The target was ferrous iron transport protein A from Anaerospora.

Target sequence: MDDVMPLTLLKRGDKAIVASLEPLTAAHFSKLSAFGILPDVLVCVVQSSPAVILQIDYTKVALDRRIAQGIMVVKLRK

Starting nanobody, numbered sequentially along the chain: QVQLVESGGGLVQAEGSLRLSCLVSGDTSSSNVLGWYRQAPGKQREFVARIYNSGSTNYADSVRGRFTISKDNSKKTLYLQMGSLQPEDTAVYYCRLRNEDLYWGQGTQVTVSS

Predicted complex (target, then binder):
């Protein structure tokens, strides 16, 4: 069973580990990596719509849902 | 708590093979990501391979095709099968478990002689 899913399937309060950014263009990858969105990074979903807002350590990052759809994650259970 | 204990390191000739093991103990009922990292003298610790609960894997470009990560859930053991070893693979290899927290093993030395 595949436990890797698009970030956009997560809801507010969910925590996940970034798995892959391979669906994204090189330009989007470069911008996301500059914000600290990289494989193995822990993220928490602050908001899922209309834009995706992630908490990464002490930083919040707002993402267009189309870009967030290309961020593959592993959802963590409580 | 989670504990990770690596074993299987040693001295091996170039082009040789070696299998590393990592025994995972403690509370691992939640979702997690297991992986191998390595650190050569004077360098930063770098990603080698990771494996997800589904069995999906990901590799650093430098080891793709030569190394295979796997796990045996019944034995709670993570493996790294290393083939076609080169002197550049010389490093301390670390087992890593990521959930909300981050756990490292103590490391096991792999030395590849020419």
């Amino acid at each position: 069973m595949d436990d890797v899913m698009p970030l956009t399937l997560l809801k507010r309060g969910d925590k996940a580990i970034v798995a892959s950014l391979e669906p994204l263009t090189a330009a989007h990858f470069s911008k996301l990596s500059a914000f600290g969105i990289l494989p193995d990074v822990l993220v928490c979903v602050v908001q899922s719509s209309p834009a995706v807002i992630l908490q990464i350590d002490y930083t919040k990052v707002a993402l267009d849902r189309r870009i967030a759809q290309g961020i593959m994650v592993v959802k963590l259970r409580k | 708590q989670v504990q990770l204990v690596e074993s299987g390191g040693g001295l091996v000739q170039a082009e040789g093979s070696l299998r590393l093991s990592c025994l995972v103990s403690g509370d691992t009922s939640s979702s997690n990501v297991l992986g191998w990292y390595r650190q050569a003298p004077g360098k930063q610790r770098e990603f080698v391979a990771r494996i997800y609960n589904s069995g999906s894997t990901n590799y650093a470009d430098s080891v793709r095709g030569r190394f295979t990560i796997s796990k045996d859930n019944s034995k709670k053991t993570l493996y790294l099968q290393m083939g076609s070893l080169q002197p550049e693979d010389t490093a301390v290899y670390y087992c890593r478990l990521r959930n909300e927290d981050l756990y490292w093993g103590q490391g096991t030395q792999v030395t590849v002689s020419s």

All structures and binding changes described here are a computational model's predictions, not observations.

## Mutant 1

The first change was p.Arg50Lys, in the nanobody's CDR2, where the arginine lay against target Asp40 and formed a salt bridge with it. The mutant ranked about level with the starting design, which remained the running best. Lys50 only grazed Asp40, and binder Val33 lost contact with target Ile17. The bridge seemed dispensable, perhaps because lysine kept a positive charge nearby.

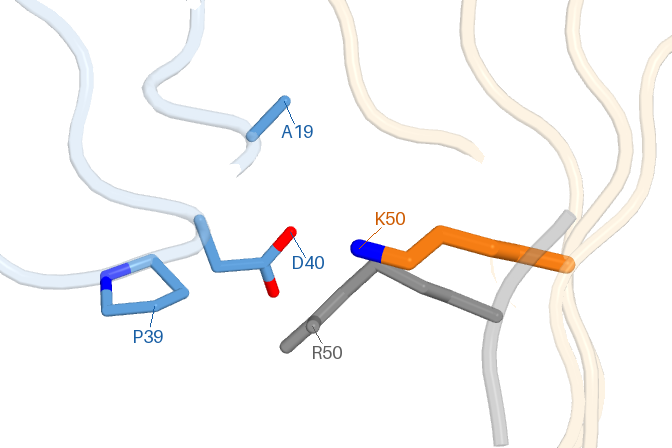
The p.Arg50Lys change near target Ala19, Pro39 and Asp40, with the old side chain gray, the new one orange and target residues blue. The close-ups each come from a single predicted structure, whose polar contacts are dashed; the text counts only contacts that most of the models share.

## Mutant 2

Next came p.Tyr52Leu/p.Asn58Asp/p.Glu100Asp. In CDR2, Tyr52 covered target Val4, Ala19 and Val74 and hydrogen-bonded to the Ala19 backbone, while Asn58 had no steady partner. Glu100, in CDR3, formed a salt bridge with target Lys15. The calculation disfavored the combination and gave no reliable binding pose. Losing the ring or shortening the acid could each have been responsible.

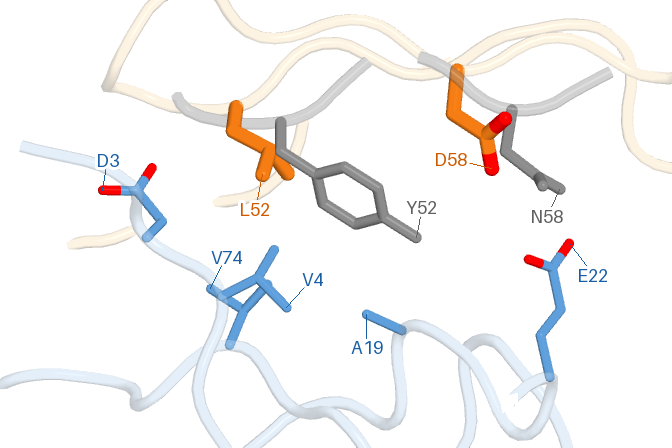
The p.Tyr52Leu/p.Asn58Asp changes with target Asp3, Val4, Ala19, Glu22 and Val74.

## Mutant 3

The change p.Thr57Ala trimmed a CDR2 residue with no lasting target contact. It was computed to be essentially neutral and was not kept. Alanine also stayed clear of the target.

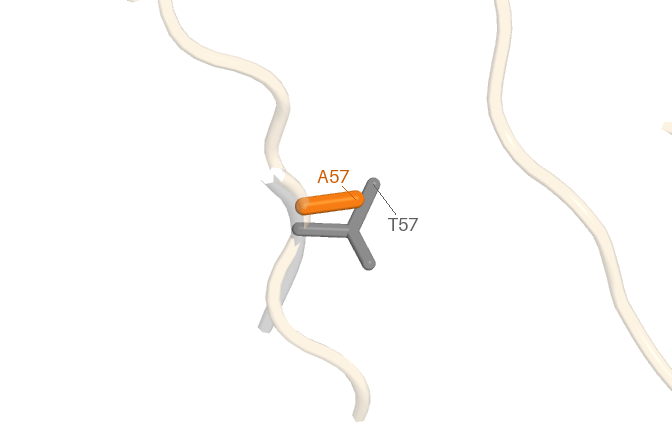
The p.Thr57Ala change, with no target residue close enough to draw.

## Mutant 4

In p.Ser31Ala/p.Arg96Glu/p.Glu100Tyr, three interface residues were replaced. Ser31, in CDR1, touched target Leu76 and hydrogen-bonded to the Lys75 backbone; CDR3's Arg96 and Glu100 paired with target Asp40 and Lys15, respectively. The mutant ranked lower and could not be placed with confidence. Removing two charge pairs and putting an acid by Asp40 were plausible causes, though neither was isolated.

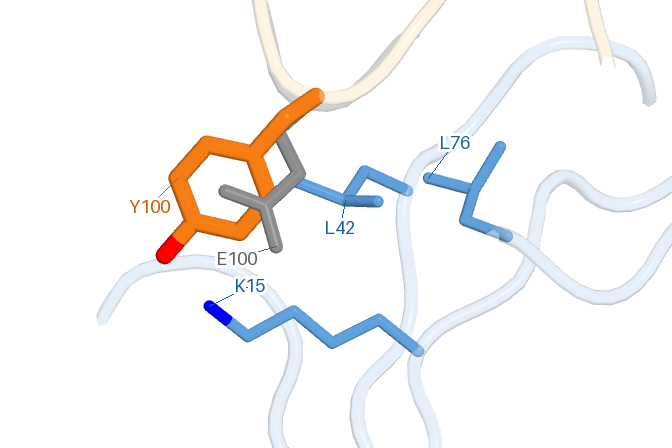
The p.Glu100Tyr change, laid onto the earlier design's pose, with target Lys15, Leu42 and Leu76.

## Mutant 5

The set p.Ser31Asn/p.Asn53His/p.Arg96Gln revisited Ser31, by target Lys75 and Leu76, and Arg96, paired with Asp40. It also altered CDR2's Asn53, whose backbone hydrogen-bonded to target Asp3. This was computed to be unfavorable, and the pose was uncertain. Position 96 had again lost its positive charge, although the two larger side chains may also have mattered.

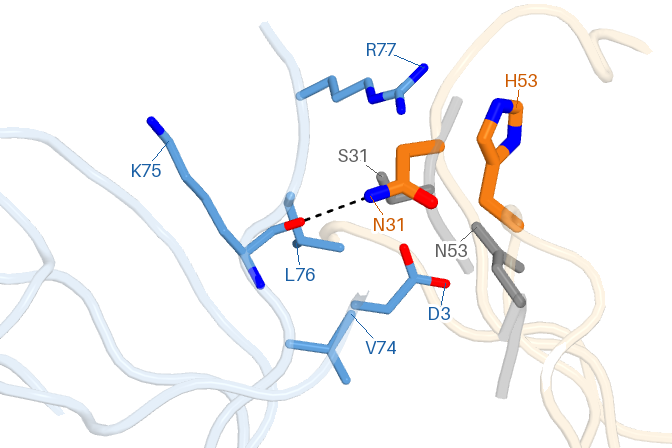
The p.Ser31Asn/p.Asn53His changes with target Asp3, Val74, Lys75, Leu76 and Arg77.

## Mutant 6

Three CDR2 changes came together in p.Tyr52Phe/p.Ser54Gly/p.Thr57Ala. Tyr52's hydroxyl bonded to the target's Ala19 backbone, Ser54 touched Asp2 and hydrogen-bonded to Asp3, and Thr57 had no steady contact. The calculation favored this mutant, making it the running best.

Phe52 still covered target Val4, Ala19 and Val74, without the hydrogen bond. The Gly54 backbone bonded to Asp2, and binder Asn53 gained packing and another hydrogen bond with Asp3. Since Ala57 had been neutral alone, the gain probably came from the less polar ring, the rearranged contacts with the target's N-terminal loop, or both.

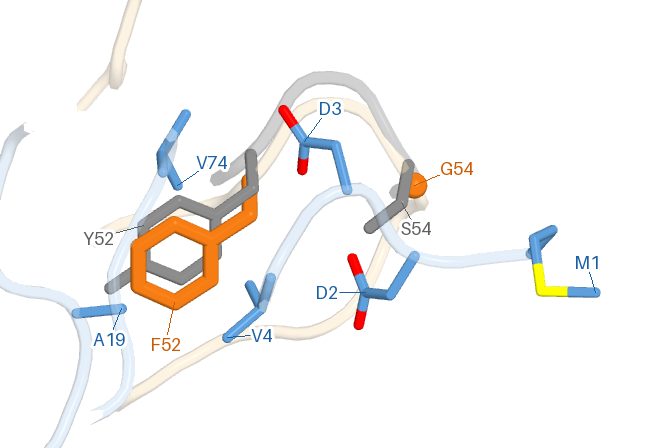
The p.Tyr52Phe/p.Ser54Gly changes with target Met1 to Val4, Ala19 and Val74.

## Mutant 7

The pair p.Ser56His/p.Asn99Ser replaced a CDR2 serine hydrogen-bonded to target Asp2 and a CDR3 asparagine that brushed Ile17, Leu42 and Leu76. It ranked below the running best. Ser99 kept the same faint contacts, whereas His56 lost the bond to Asp2, making position 56 the likelier cause.

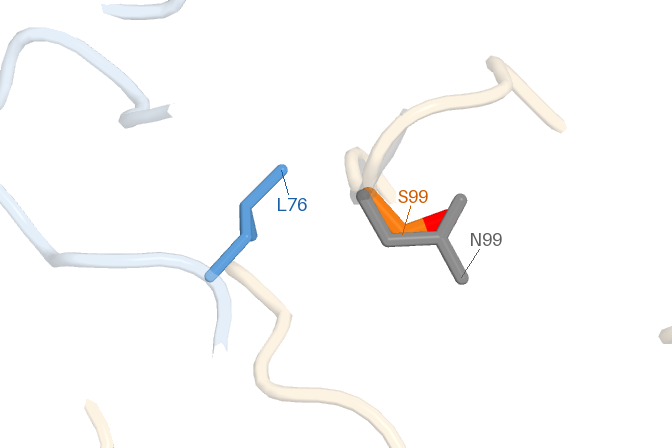
The p.Asn99Ser change beside target Leu76.

## Mutant 8

With p.Arg96Lys, the CDR3 arginine paired with target Asp40 became the other long basic residue. The change was computed to be favorable and joined the running best. Lys96 kept the salt bridge. Its smaller charged group may have fitted better, but the contacts alone did not explain the gain.

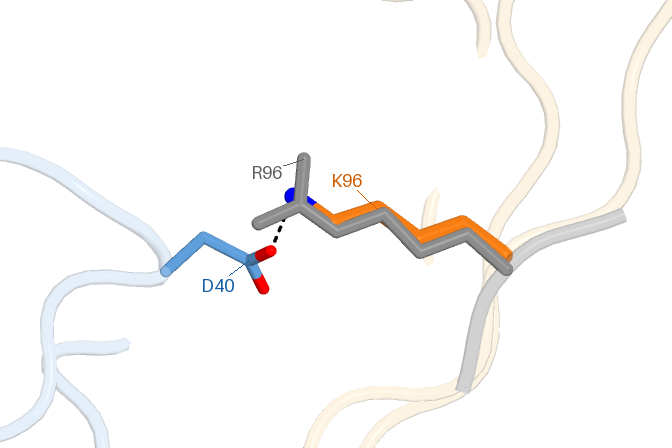
The p.Arg96Lys change beside target Asp40.

## Mutant 9

In p.Ser30Asp/p.Gly54Tyr/p.Glu100Gln, CDR1's Ser30 had skimmed target Arg77, Gly54 now lay lightly against Met1 to Asp3, and Glu100 paired with Lys15. The calculation strongly disfavored the mutant, and no dependable pose emerged. A ring in place of glycine may have crowded the target's N-terminus, and glutamine could not supply the salt bridge, but these effects were not separable.

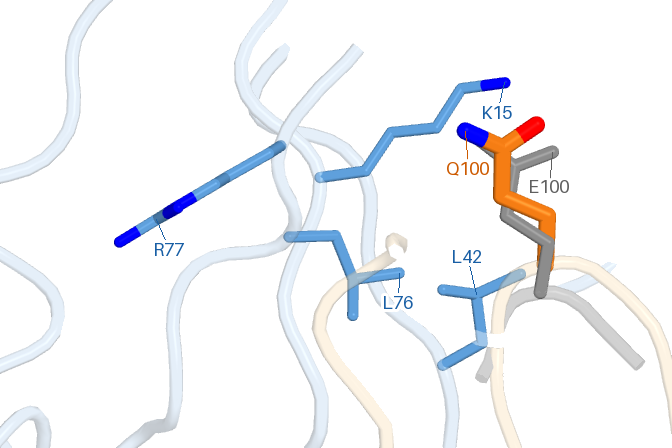
The p.Glu100Gln change with target Lys15, Leu42, Leu76 and Arg77.

## Mutant 10

The change p.Ser56Thr added a methyl group to the serine bonded to target Asp2. It ranked lower, even though Thr56 kept the hydrogen bond. The contacts offered no explanation, but together with the histidine mutant this suggested a preference for a small side chain.

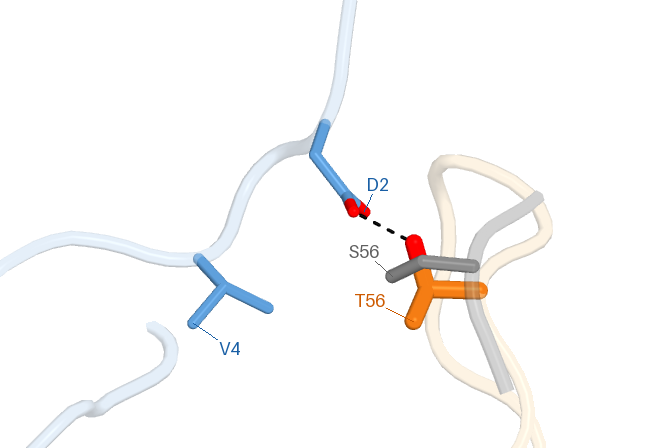
The p.Ser56Thr change with target Asp2 and Val4.

## Mutant 11

The change p.Arg98Tyr replaced a CDR3 arginine that stretched across target Ile17, Asp40 and Leu42 and hydrogen-bonded to the Asp40 backbone. It was computed to be highly unfavorable, leaving no trustworthy pose. A rigid, neutral ring presumably could not reproduce arginine's flexible stem and charged, hydrogen-bonding tip.

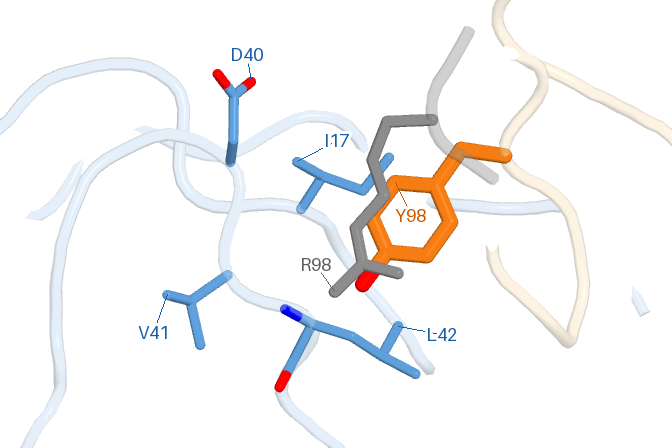
The p.Arg98Tyr change with target Ile17, Asp40, Val41 and Leu42.

## Mutant 12

In p.Arg50Tyr, an aromatic residue replaced the CDR2 arginine bridging to target Asp40. The mutant ranked far lower, and its placement was unreliable. Lysine had been tolerated without the bridge, so the likely problem was the ring's bulk or the loss of positive charge.

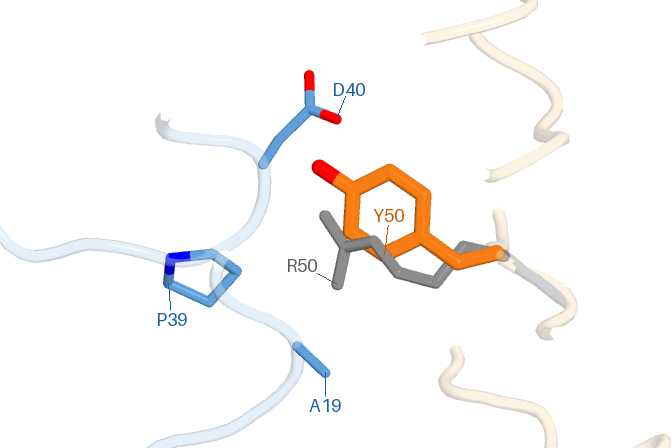
The p.Arg50Tyr change with target Ala19, Pro39 and Asp40.

## Mutant 13

The pair p.Phe52Tyr/p.Gly54Ser restored two starting residues, where Phe52 covered target Val4, Ala19 and Val74 and Gly54 grazed the N-terminus. The calculation disfavored it. The original hydrogen bonds to Ala19 and Asp3 returned, but binder Val33 lost its contact with target Val74. Those bonds apparently did not repay the cost of accommodating two hydroxyls.

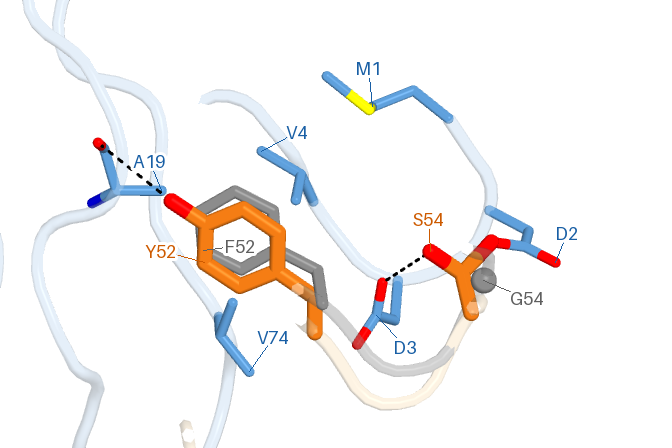
The p.Phe52Tyr/p.Gly54Ser changes with target Met1 to Val4, Ala19 and Val74.

## Mutant 14

The change p.Ser29Glu put an acid at a CDR1 position with no steady target contact. The ranking hardly moved, and the running best stood. Glu29 came just within reach of target Arg77, probably too loosely for the opposite charges to matter.

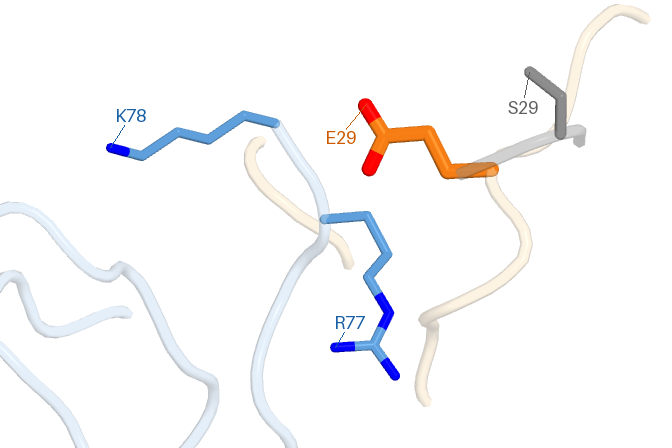
The p.Ser29Glu change near target Arg77 and Lys78.

## Mutant 15

The set p.Phe52Tyr/p.Gly54Ser/p.Arg98Met repeated the two reversions, facing target Val4, Ala19, Val74 and the N-terminus, and replaced the arginine spanning Ile17, Asp40 and Leu42. It was computed to be very unfavorable, with no credible pose. The reversions alone had cost less, which implicated Met98, a flexible side chain lacking arginine's charged tip.

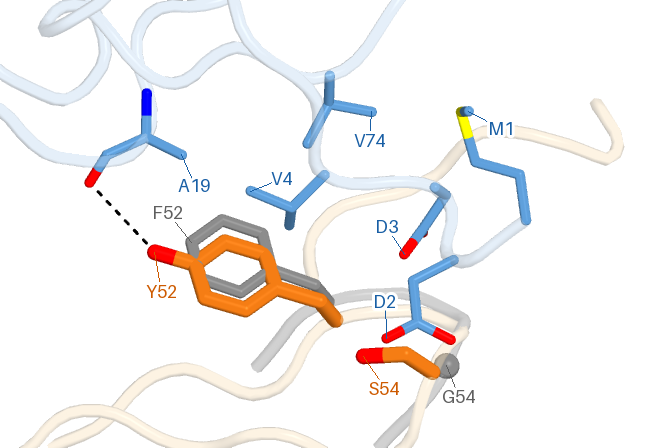
The p.Phe52Tyr/p.Gly54Ser changes of this mutant with target Met1 to Val4, Ala19 and Val74.

## Mutant 16

The pair p.Thr28Val/p.Ser29Asp altered two CDR1 residues, neither in regular contact with the target. It ranked higher and became the running best. Val28 stayed away from the target, and Asp29 only brushed Arg77. Charge attraction or a shift in loop shape might have helped, but glutamate at 29 had been neutral, and neither change could be credited alone.

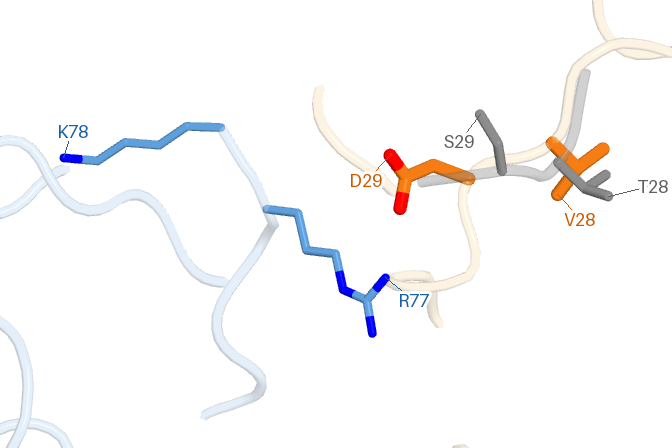
The p.Thr28Val/p.Ser29Asp changes near target Arg77 and Lys78.

## Mutant 17

With p.Arg98Gln, a shorter, neutral residue replaced the arginine lying over target Ile17, Asp40 and Leu42. The calculation disfavored it heavily. Gln98 retained only the Ile17 contact, and a hydrogen bond gained between binder framework Tyr37 and target Asp40 did not compensate. Taken with tyrosine and methionine, this suggested that the position needed arginine's combination of reach and a charged tip.

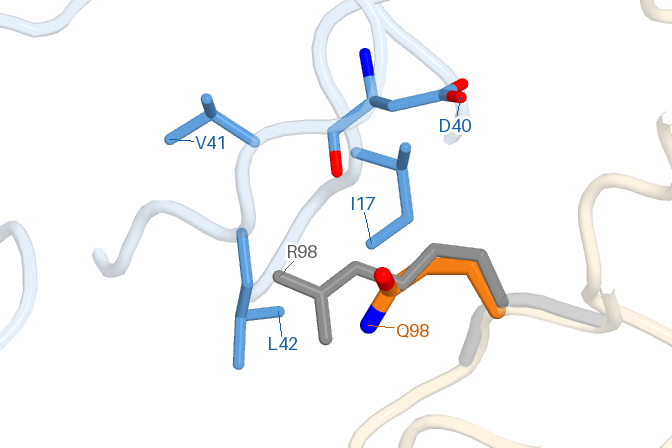
The p.Arg98Gln change with target Ile17, Asp40, Val41 and Leu42.

## Mutant 18

On its own, p.Phe52Tyr returned the hydroxyl to the ring covering target Val4, Ala19 and Val74. The mutant ranked lower. Tyr52 kept that packing and regained the bond to the Ala19 backbone, so this comparison isolated a preference for phenylalanine. Taking a hydroxyl out of water into a nonpolar patch probably cost more than one hydrogen bond returned.

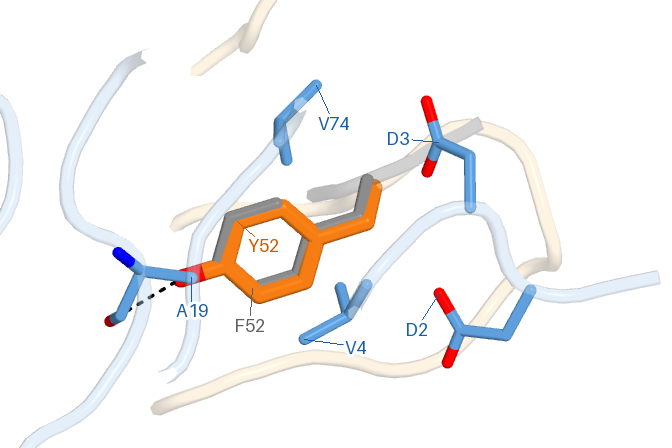
The p.Phe52Tyr change with target Asp2, Asp3, Val4, Ala19 and Val74.

## Mutant 19

The change p.Leu102Glu replaced a CDR3 leucine in slight contact with target Asp40. The calculation favored it, and it was carried forward. Glu102 sat close to the like-charged Asp40, so its target contacts did not explain the gain. The binder's basic residues around Asp40 may have offset the repulsion.

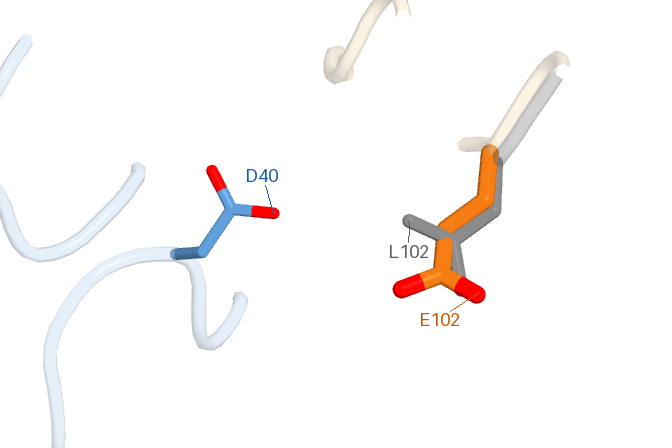
The p.Leu102Glu change beside target Asp40.

## The resulting design

The overall best carried p.Thr28Val/p.Ser29Asp/p.Tyr52Phe/p.Ser54Gly/p.Thr57Ala/p.Arg96Lys/p.Leu102Glu. It ranked far above the starting nanobody, with a confidently predicted interface.

Final sequence: QVQLVESGGGLVQAEGSLRLSCLVSGDVDSSNVLGWYRQAPGKQREFVARIFNGGSANYADSVRGRFTISKDNSKKTLYLQMGSLQPEDTAVYYCKLRNEDEYWGQGTQVTVSS

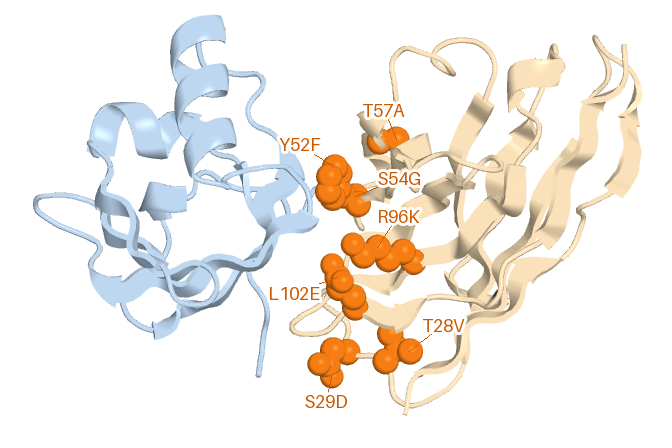
The whole final complex, with the target pale blue, the binder pale orange and side chains differing from the start as orange spheres.

## What the predictions favor

The predictions favored positive charge around target Asp40, supplied by binder Arg50, Lys96 and Arg98, with Tyr37 adding a hydrogen bond. Arg98, which also lay across target Ile17, tolerated none of the replacements tried. Position 96 preferred lysine to arginine, and position 50 accepted either but not tyrosine. Nearby Glu102 was favored for reasons that remained unclear.

On the target's nonpolar patch of Val4, Ile17, Ala19 and Val74, the model favored hydrophobic cover from binder Phe52 and Val33. At the acidic N-terminus, it favored compact CDR2 residues: Asn53 bonded to target Asp3, Ser56 bonded to Asp2, and Gly54 between them, though the glycine was never tested alone. Binder Ser31 held the edge at target Leu76 and Arg77, and Glu100 paired with Lys15. Every mutant that altered either ranked lower, but always in company with other changes.

The predictions argued against removing the positive charges facing Asp40, enlarging position 56, and restoring the hydroxyl at 52, even though it added a hydrogen bond.